# A nanobody interface with Lysobacter TrpR

Target, TrpR from Lysobacter: MKRRIAETENSPDELDPLASAFSALRDPAEVRAFLLDLCTPAELEAMTDRWLVVPLLLQRIPYREIHERTQVSVTTIGRVARTIEYGAGGYAAAIARSGTGPA

Starting nanobody: QVQLVESGGGLVQAGGSLRLSCAASGSNVNILFYGWYRQAPGKQRDFLAVITRGGNTVYADSVKGRFTISRDNAKNTAYLQMNSLKVEDTAVYYCAALAYDSGFTFYWGQGTQVTVSS

Predicted complex (target, then binder):
């Protein structure tokens, strides 16, 4: 895992080219392939763990049961929940676009 | 538990502005994020914008720069400021919110009509 340098500037320019590459991909198969190329297995595991928690939270499943089903730590589950609420809006946008409401 | 009521829709000339409001009410109102959507006749509902409790926002490309989502946490209300309106913006506008009470629940408003005339 590349060490995130939270104390140094992580300018929008550094992240913007990567975000643009993701947004150019057309479907889940292309995104899957890109993630496999971009990430180590440990990075993929951490990311998929975080996303697995989201639909379970939306189904009102208690944190302890989410932990039992997924083996994701309660600390990580709590972080995901706080990020839905206080994060950059990426989880919120993904939830909003993924059709959780009437369509 | 939570009800969302949109207001502020109506008829407006192209190039004009409107501000939509979405008031959340009920017992234990605890809104994690609000979203705005619209649906034009014969089309699918489109995502427009979302705002987290912390004030961070994400916009659809089609409205970026013209529309601004905001929220007043004390009033449990979200807003959509719509500037430089175009005829293509004509739609029913919906507010939605993810709320927490003992789990997450997604609520929808009934919608408010916005009509942009040329």
């Amino acid at each position: 895992m590349k060490r995130r340098i939270a104390e140094t500037e992580n300018s929008p320019d550094e992240l913007d080219p990567l975000a643009s590459a993701f947004s150019a991909l057309r479907d889940p198969a292309e995104v899957r392939a890109f993630l496999l190329d971009l990430c180590t297995p440990a990075e993929l595991e951490a990311m998929t763990d975080r996303w697995l928690v989201v639909p379970l939270l939306l189904q009102r499943i208690p944190y302890r049961e989410i932990h039992e089903r997924t083996q994701v730590s309660v600390t990580t589950i709590g972080r995901v929940a706080r990020t839905i609420e206080y994060g950059a809006g990426g989880y919120a946008a993904a939830i909003a676009r993924s059709g959780t409401g009437p369509a | 538990q939570v009800q969302l009521v949109e207001s502020g829709g109506g008829l407006v000339q192209a190039g004009g502005s409107l501000r939509l409001s979405c008031a959340a009410s009920g017992s234990n109102v605890n809104i994690l994020f609000y979203g705005w959507y619209r649906q034009a006749p014969g089309k699918q509902r489109d995502f427009l914008a979302v705002i987290t409790r912390g004030g961070n926002t994400v916009y659809a490309d089609s409205v970026k720069g013209r529309f601004t989502i905001s929220r007043d946490n004390a009033k449990n209300t979200a807003y959509l400021q719509m500037n430089s309106l175009k005829v293509e913006d004509t739609a029913v506008y919906y507010c939605a919110a993810l709320a927490y009470d003992s789990g997450f629940t997604f609520y929808w408003g009934q919608g408010t009509q916005v009509t942009v005339s040329s």

The site comprised one helical stretch of the target around Leu57 and Leu58, followed by Arg60, and another around Ile84 to Tyr86, which led through the Gly87–Gly89 loop into a helix carrying Ala92 to Arg97. The nanobody's CDR3 initially faced the first stretch, while CDR1, CDR2 and part of the framework covered the rest.

All structures and changes in binding described here were computed, and none was measured experimentally. Each variant was compared with the template, the best design up to that point. Substitutions always refer to the nanobody, numbered sequentially rather than by an antibody scheme.

## CDR2 beside the glycine loop

The first variant changed Thr52 to Ile. The threonine had only grazed the target around Ile84, Glu85 and the glycine loop. This substitution was expected to help, and the variant became the template. Ile52 packed against target Glu85, Tyr86, Gly87 and Gly89, and nanobody Gly54 gained a backbone hydrogen bond with Glu85. Glycines leave the main chain exposed, and the larger nonpolar side chain probably covered that surface better.

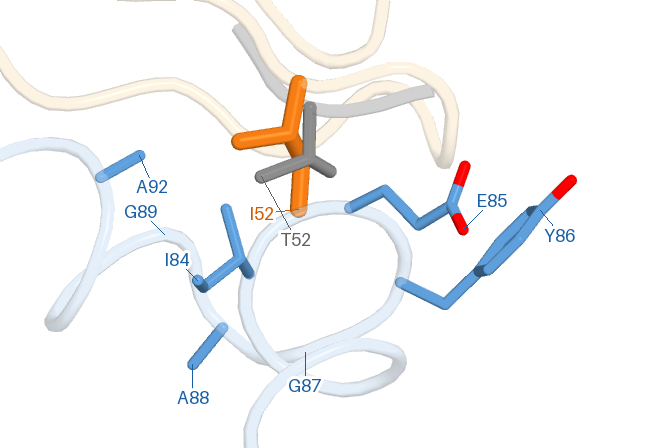
Thr52 to Ile beside target Glu85, Tyr86, Gly87 and Gly89, with the old side chain gray, the new one orange and target residues blue. The close-ups each come from a single predicted structure, whose polar contacts are dashed; only those that persist from model to model count as bonds in the text.

## CDR1 and CDR3 around the target's Leu58 and Arg60

Asn30, which had no steady contact with the target, was changed to Asp. The change was expected to help and was carried forward. Asp30 made no steady contact either, so direct interactions did not explain the gain. Elsewhere, nanobody Tyr100 reached target Arg60 and nanobody Phe104 formed a backbone hydrogen bond with target Leu58, while some other contacts lapsed.

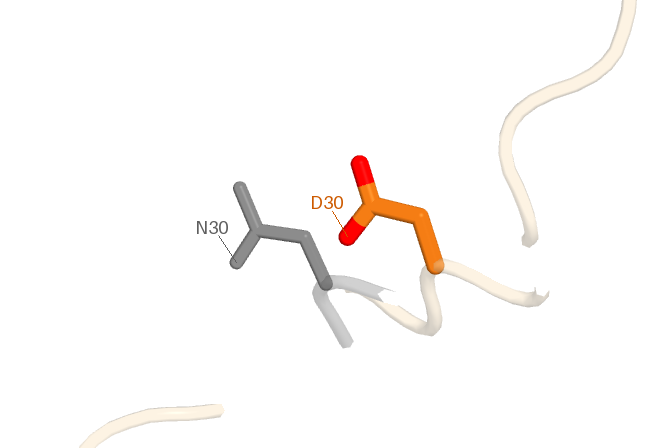
Asn30 to Asp, with no target residue near enough to be drawn.

The next variant combined Leu32 to Ala with Phe104 to Ile. Leu32 had rested on target Ile84 and Glu85, and Phe104 on target Leu58 and Arg60. Together they were expected to help, giving a new template. Ala32 only brushed Leu58, while Ile104 lay against target Pro55 and Gln59. Nanobody Asp30 now formed a salt bridge with Arg60, and nanobody Phe33 packed against Leu58 and Ile84. Smaller side chains may have let the loops settle differently, but neither substitution could be credited separately.

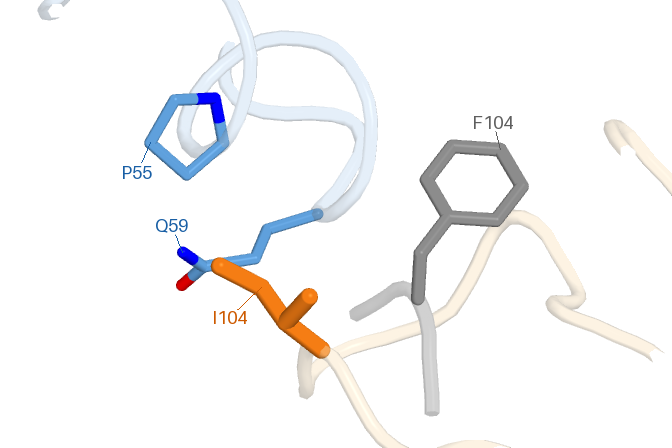
Phe104 to Ile near target Pro55 and Gln59, with the old binder laid onto the new pose.

Asp30 to Arg reversed the charge of the residue paired with target Arg60. This was expected to hurt badly. Arg30 instead formed a salt bridge with target Glu85 and a hydrogen bond to target Tyr86. Nanobody Arg53 lost its own salt bridge to Glu85, and nanobody Phe33 and Tyr100 left target Leu58. The new ion pair apparently came at the cost of a better arrangement.

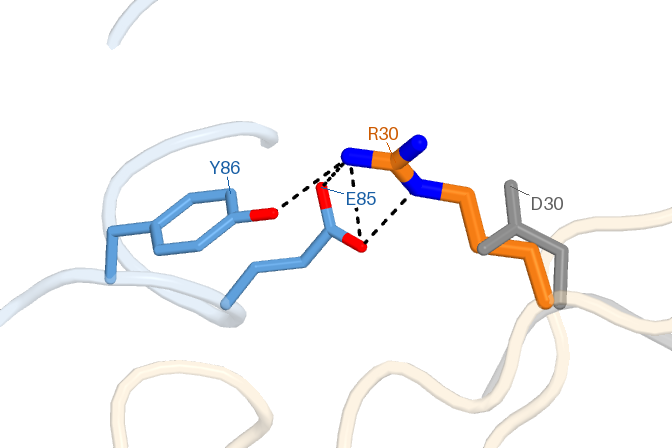
Asp30 to Arg near target Glu85 and Tyr86, with the old binder laid onto the new pose.

Leu98 to Ile was paired with Asp101 to Ser. Leu98 had packed against target Leu58, and Asp101 had made a backbone hydrogen bond with it. The pair was expected to make little difference, and the template stayed. Both contacts survived, plausibly because one residue remained aliphatic and the other bonded through its main chain.

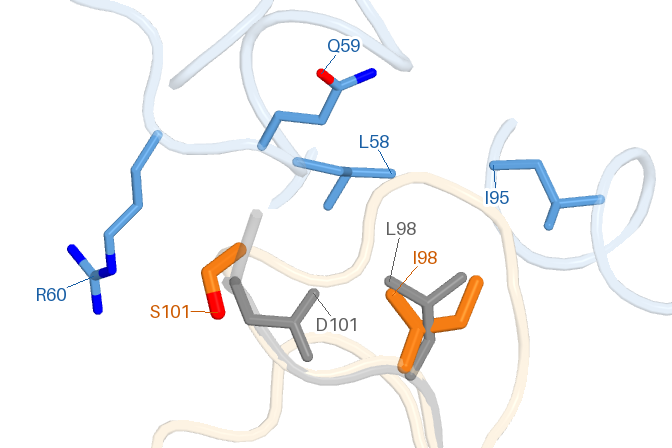
Leu98 to Ile and Asp101 to Ser near target Leu58, Gln59, Arg60 and Ile95.

Asp101 to Ser was also tried alone, at the same backbone link to target Leu58. Again, no real change in binding was expected. The bond persisted, and nanobody Ile104 traded target Gln59 for Ile95, as it had with the pair. The acidic side chain seemed dispensable.

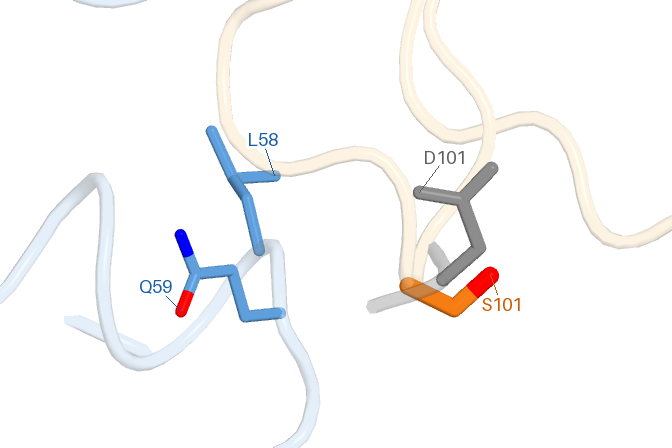
Asp101 to Ser beside target Leu58 and Gln59.

Gly103, in light contact with target Gln59, was changed to Asn. This was expected to neither help nor hurt and was not kept. Asn103 found no steady partner, suggesting that the position lay outside the main interface.

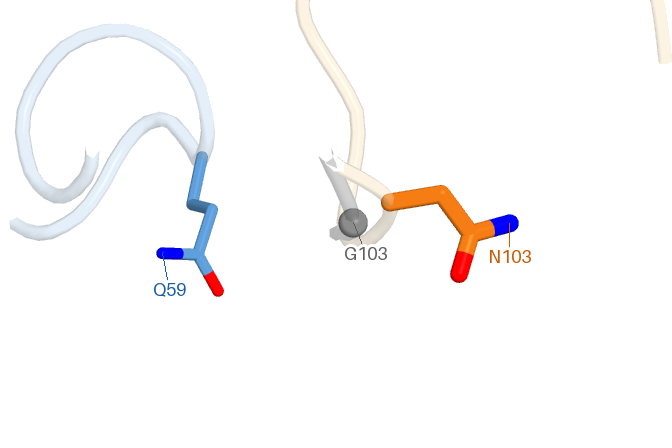
Gly103 to Asn near target Gln59.

## CDR2 along the target's loop and adjoining helix

Ile52 to Asn put an amide where isoleucine had covered target Glu85, Tyr86, Gly87 and Gly89. It was expected to hurt considerably. Asn52 hydrogen-bonded to the backbone of Glu85 and Gly87 but packed only against Glu85, and nanobody Phe33 lost target Leu58. The added bonds apparently could not replace broad nonpolar coverage.

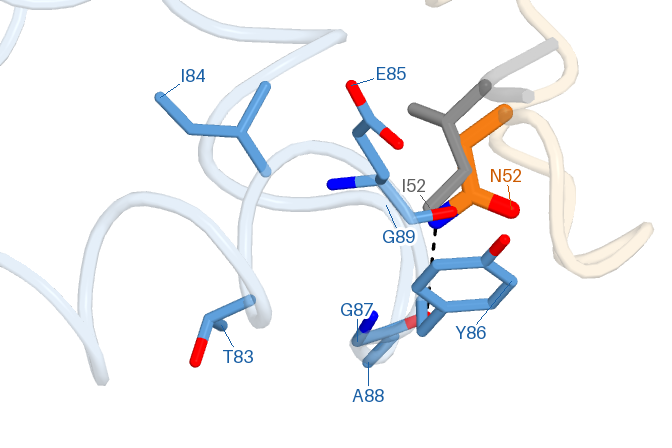
Ile52 to Asn beside target Glu85, Tyr86, Gly87 and Gly89.

Val50, which sat on target Ala92, Ala93 and Ala96, was changed to Asp. The expected harm was large, and the complex could not be modelled with confidence. Burying a carboxylate against alanines would strip away its water without supplying a polar partner, a likely cause.

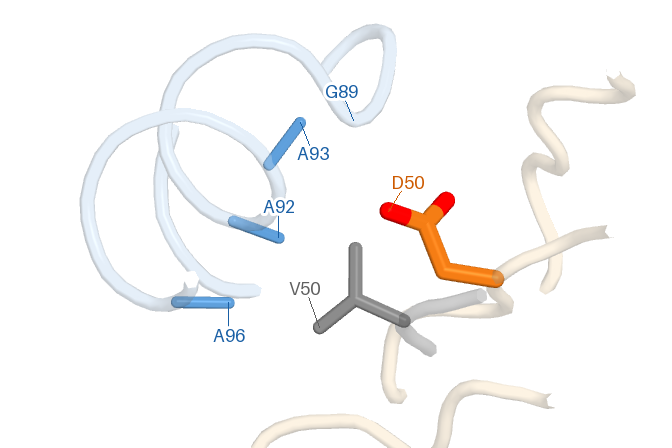
Val50 to Asp facing target Gly89, Ala92, Ala93 and Ala96.

Another variant combined Ile52 to Thr, restoring the original residue against the target's glycine loop, with Gly103 to Ala, at the light contact with target Gln59. The combination was expected to hurt greatly. Thr52 again only skimmed the loop, Ala103 grazed target Arg60, and the salt bridge from nanobody Asp30 disappeared. Earlier results pointed to position 52, although Ala103 was not tested alone.

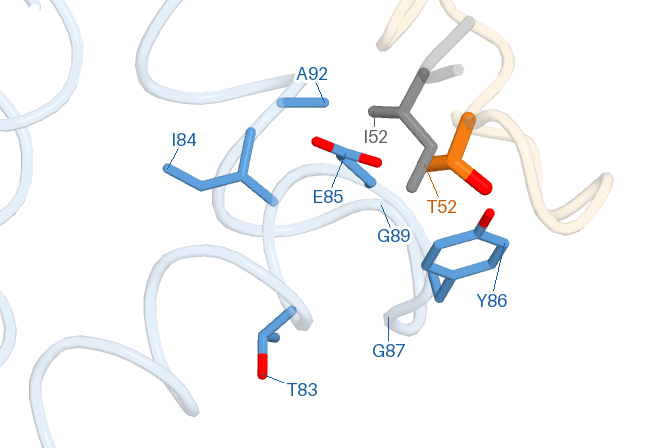
Ile52 to Thr near target Ile84, Glu85, Gly87, Gly89 and Ala92.

Asn56 to Ala removed a side chain that had hydrogen-bonded to the backbone of target Gly87 and touched Ala88. Expected binding was essentially unchanged, and the template was retained. Ala56 kept the Ala88 contact, so the lost bond probably contributed little.

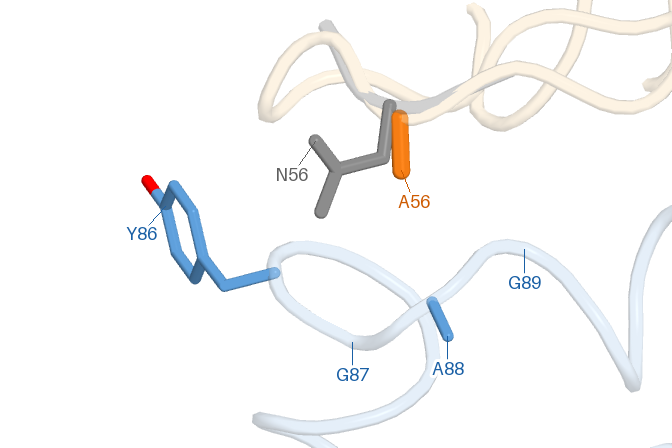
Asn56 to Ala beside target Gly87 and Ala88.

## The aromatic contacts of CDR1 and CDR3

Phe33 to Arg came with Tyr100 to Ile. Phe33 had spanned target Leu58, Ile84, Ala92 and Ile95. Tyr100 had packed against target Leu57, Leu58 and Arg60, with hydrogen bonds to Arg60 and Glu85. The pair was expected to hurt severely, and no reliable binding pose emerged. A charge in the hydrophobic patch or the loss of the tyrosine ring could each have been responsible.

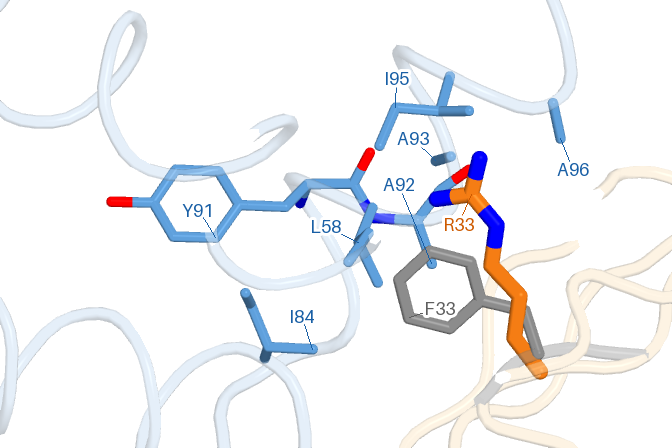
Phe33 to Arg near target Leu58, Ile84, Ala92 and Ile95, with the variant laid onto the earlier design's pose.

Ala32 to Val and Tyr100 to Ser enlarged a residue that had just brushed target Leu58 and shortened the one reaching from target Leu57 to Glu85. This variant was expected to hurt markedly. Val32 only grazed target Ile84 and Glu85, and Ser100 kept just the backbone hydrogen bond to Arg60. Nanobody Asp30 lost its salt bridge, and Phe33 part of its packing. The missing ring was a plausible cause, though the valine may have contributed.

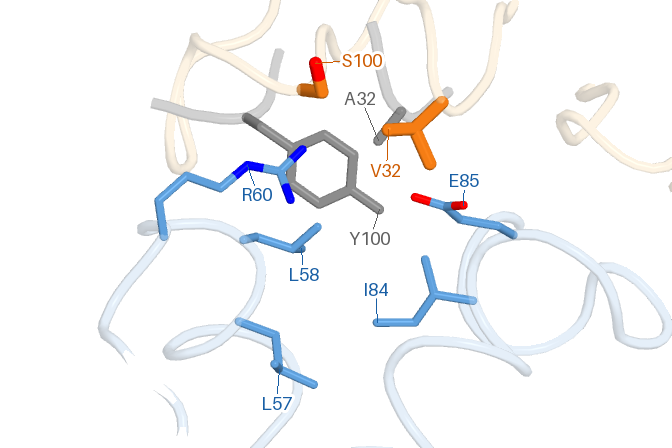
Ala32 to Val and Tyr100 to Ser near target Leu57, Leu58, Arg60, Ile84 and Glu85.

## The glycine loop and its flanking contacts

Ile52 to Leu, against the target's glycine loop, was combined with Phe106 to Leu, where the ring had covered target Ile95 and Ala96. The two were expected to hurt substantially, and the model gave no dependable placement. Both positions stayed hydrophobic, so shape or size probably mattered at one or both.

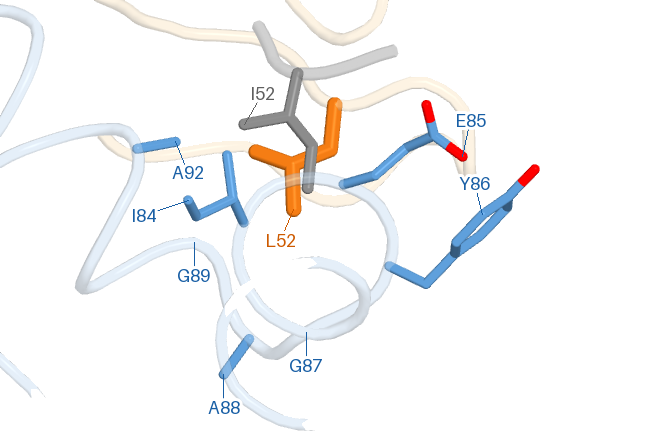
Ile52 to Leu beside target Glu85, Tyr86, Gly87 and Gly89.

Gly54 to Arg was tried with Gly103 to Asn. Gly54 had made a backbone hydrogen bond with target Glu85, and Gly103 had lightly touched target Gln59. Here the expected damage was large, with the binding pose left uncertain. Since Asn103 alone had been neutral, Arg54 was the likelier cause. The turn may have needed glycine's flexibility or lacked room for arginine.

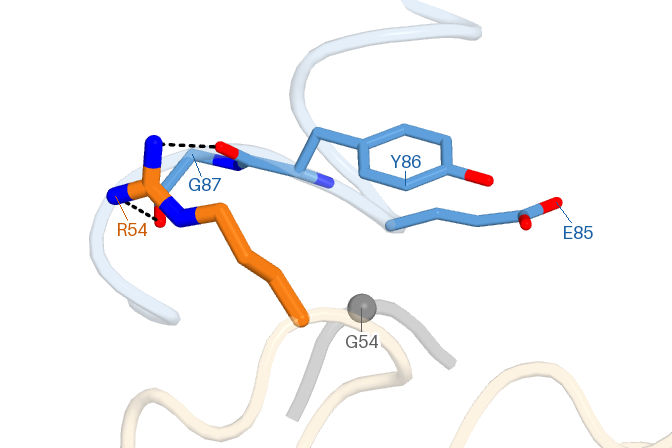
Gly54 to Arg near target Glu85, Tyr86 and Gly87.

Ile52 to Asn, at the target's glycine loop, was next paired with Phe106 to Tyr, over target Ile95 and Ala96. This was expected to hurt a great deal. Asn52 repeated its hydrogen bonds and reduced packing, while Tyr106 kept only faint contact with Ala96. Asn52 alone had caused a large predicted loss, so the tyrosine's share was unclear.

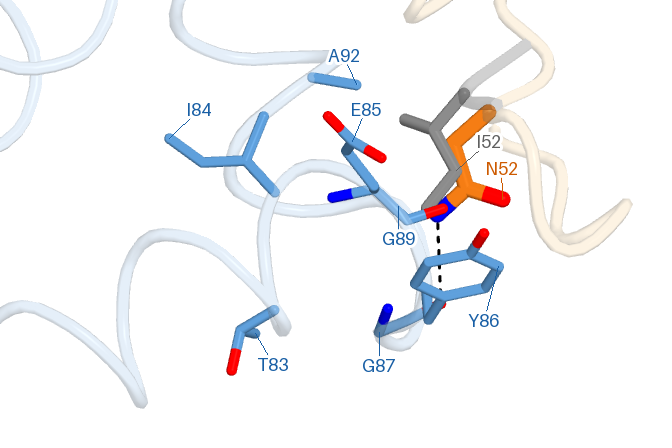
Ile52 to Asn beside target Ile84, Glu85, Tyr86, Gly87 and Gly89.

Ile52 to Arg and Val58 to Ile altered the residue covering target Glu85 to Gly89 and a neighbor resting on target Gly89 and Ala93. Jointly they were expected to hurt heavily, and no trustworthy complex was obtained. A long, charged side chain probably suited the close fit at position 52 poorly, but the two effects were not separated.

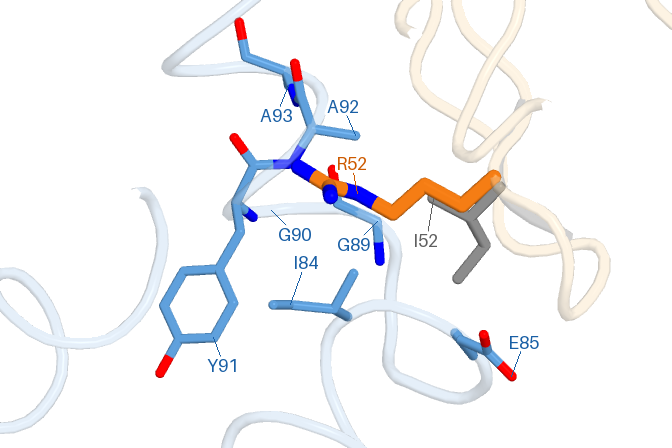
Ile52 to Arg near target Ile84, Glu85, Gly89 and Ala92, with the variant laid onto the earlier design's pose.

Ile52 to Val trimmed one carbon from the side chain lying across target Glu85, Tyr86, Gly87 and Gly89. The substitution was expected to hurt sharply. Val52 packed only against Glu85, and nanobody Phe33, Tyr100 and Asp101 all lost contact with target Leu58. Isoleucine's extra reach seemed to help seat the whole nanobody.

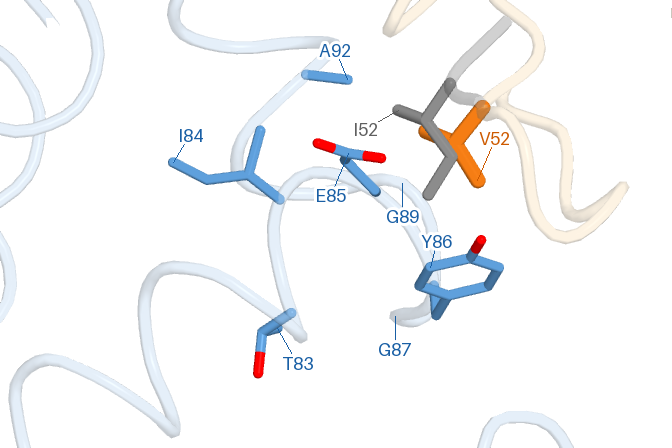
Ile52 to Val beside target Glu85, Tyr86, Gly87 and Gly89.

## The resulting interface

The best design carried Asn30 to Asp, Leu32 to Ala, Thr52 to Ile and Phe104 to Ile. Together these were expected to help greatly relative to the start, and the interface was predicted with confidence.

Final nanobody: QVQLVESGGGLVQAGGSLRLSCAASGSNVDIAFYGWYRQAPGKQRDFLAVIIRGGNTVYADSVKGRFTISRDNAKNTAYLQMNSLKVEDTAVYYCAALAYDSGITFYWGQGTQVTVSS

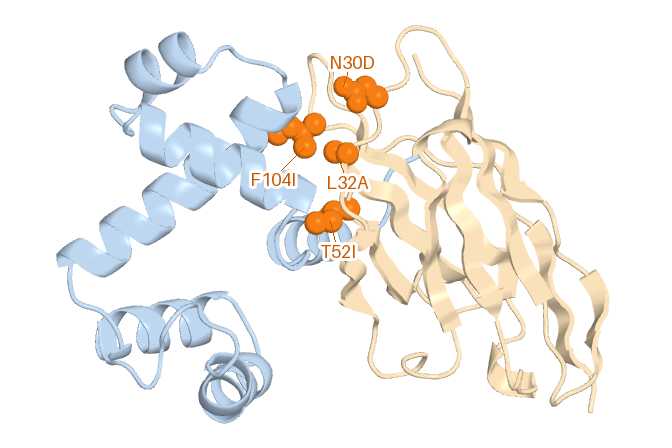
The whole final complex, with the target pale blue, the nanobody pale orange and the side chains that differ from the start as orange spheres.

The predictions favored close nonpolar packing on the target's glycine loop and alanine-rich helix. At nanobody position 52, that meant isoleucine over threonine, valine or asparagine. They also favored an uncharged, nonpolar residue at 50 against target Ala92, Ala93 and Ala96, and an acid at 30 within reach of target Arg60.

With less certainty, because the evidence came from paired substitutions, they favored keeping nanobody Phe33 and Tyr100 around target Leu58, Phe106 over target Ile95, and Gly54 in the turn, along with the Ala32 and Ile104 combination. Nanobody positions 56, 98, 101 and 103 tolerated modest changes. The predictions argued against burying charge on the nonpolar surfaces, placing arginine at 30, and trading well-fitted packing for extra hydrogen bonds.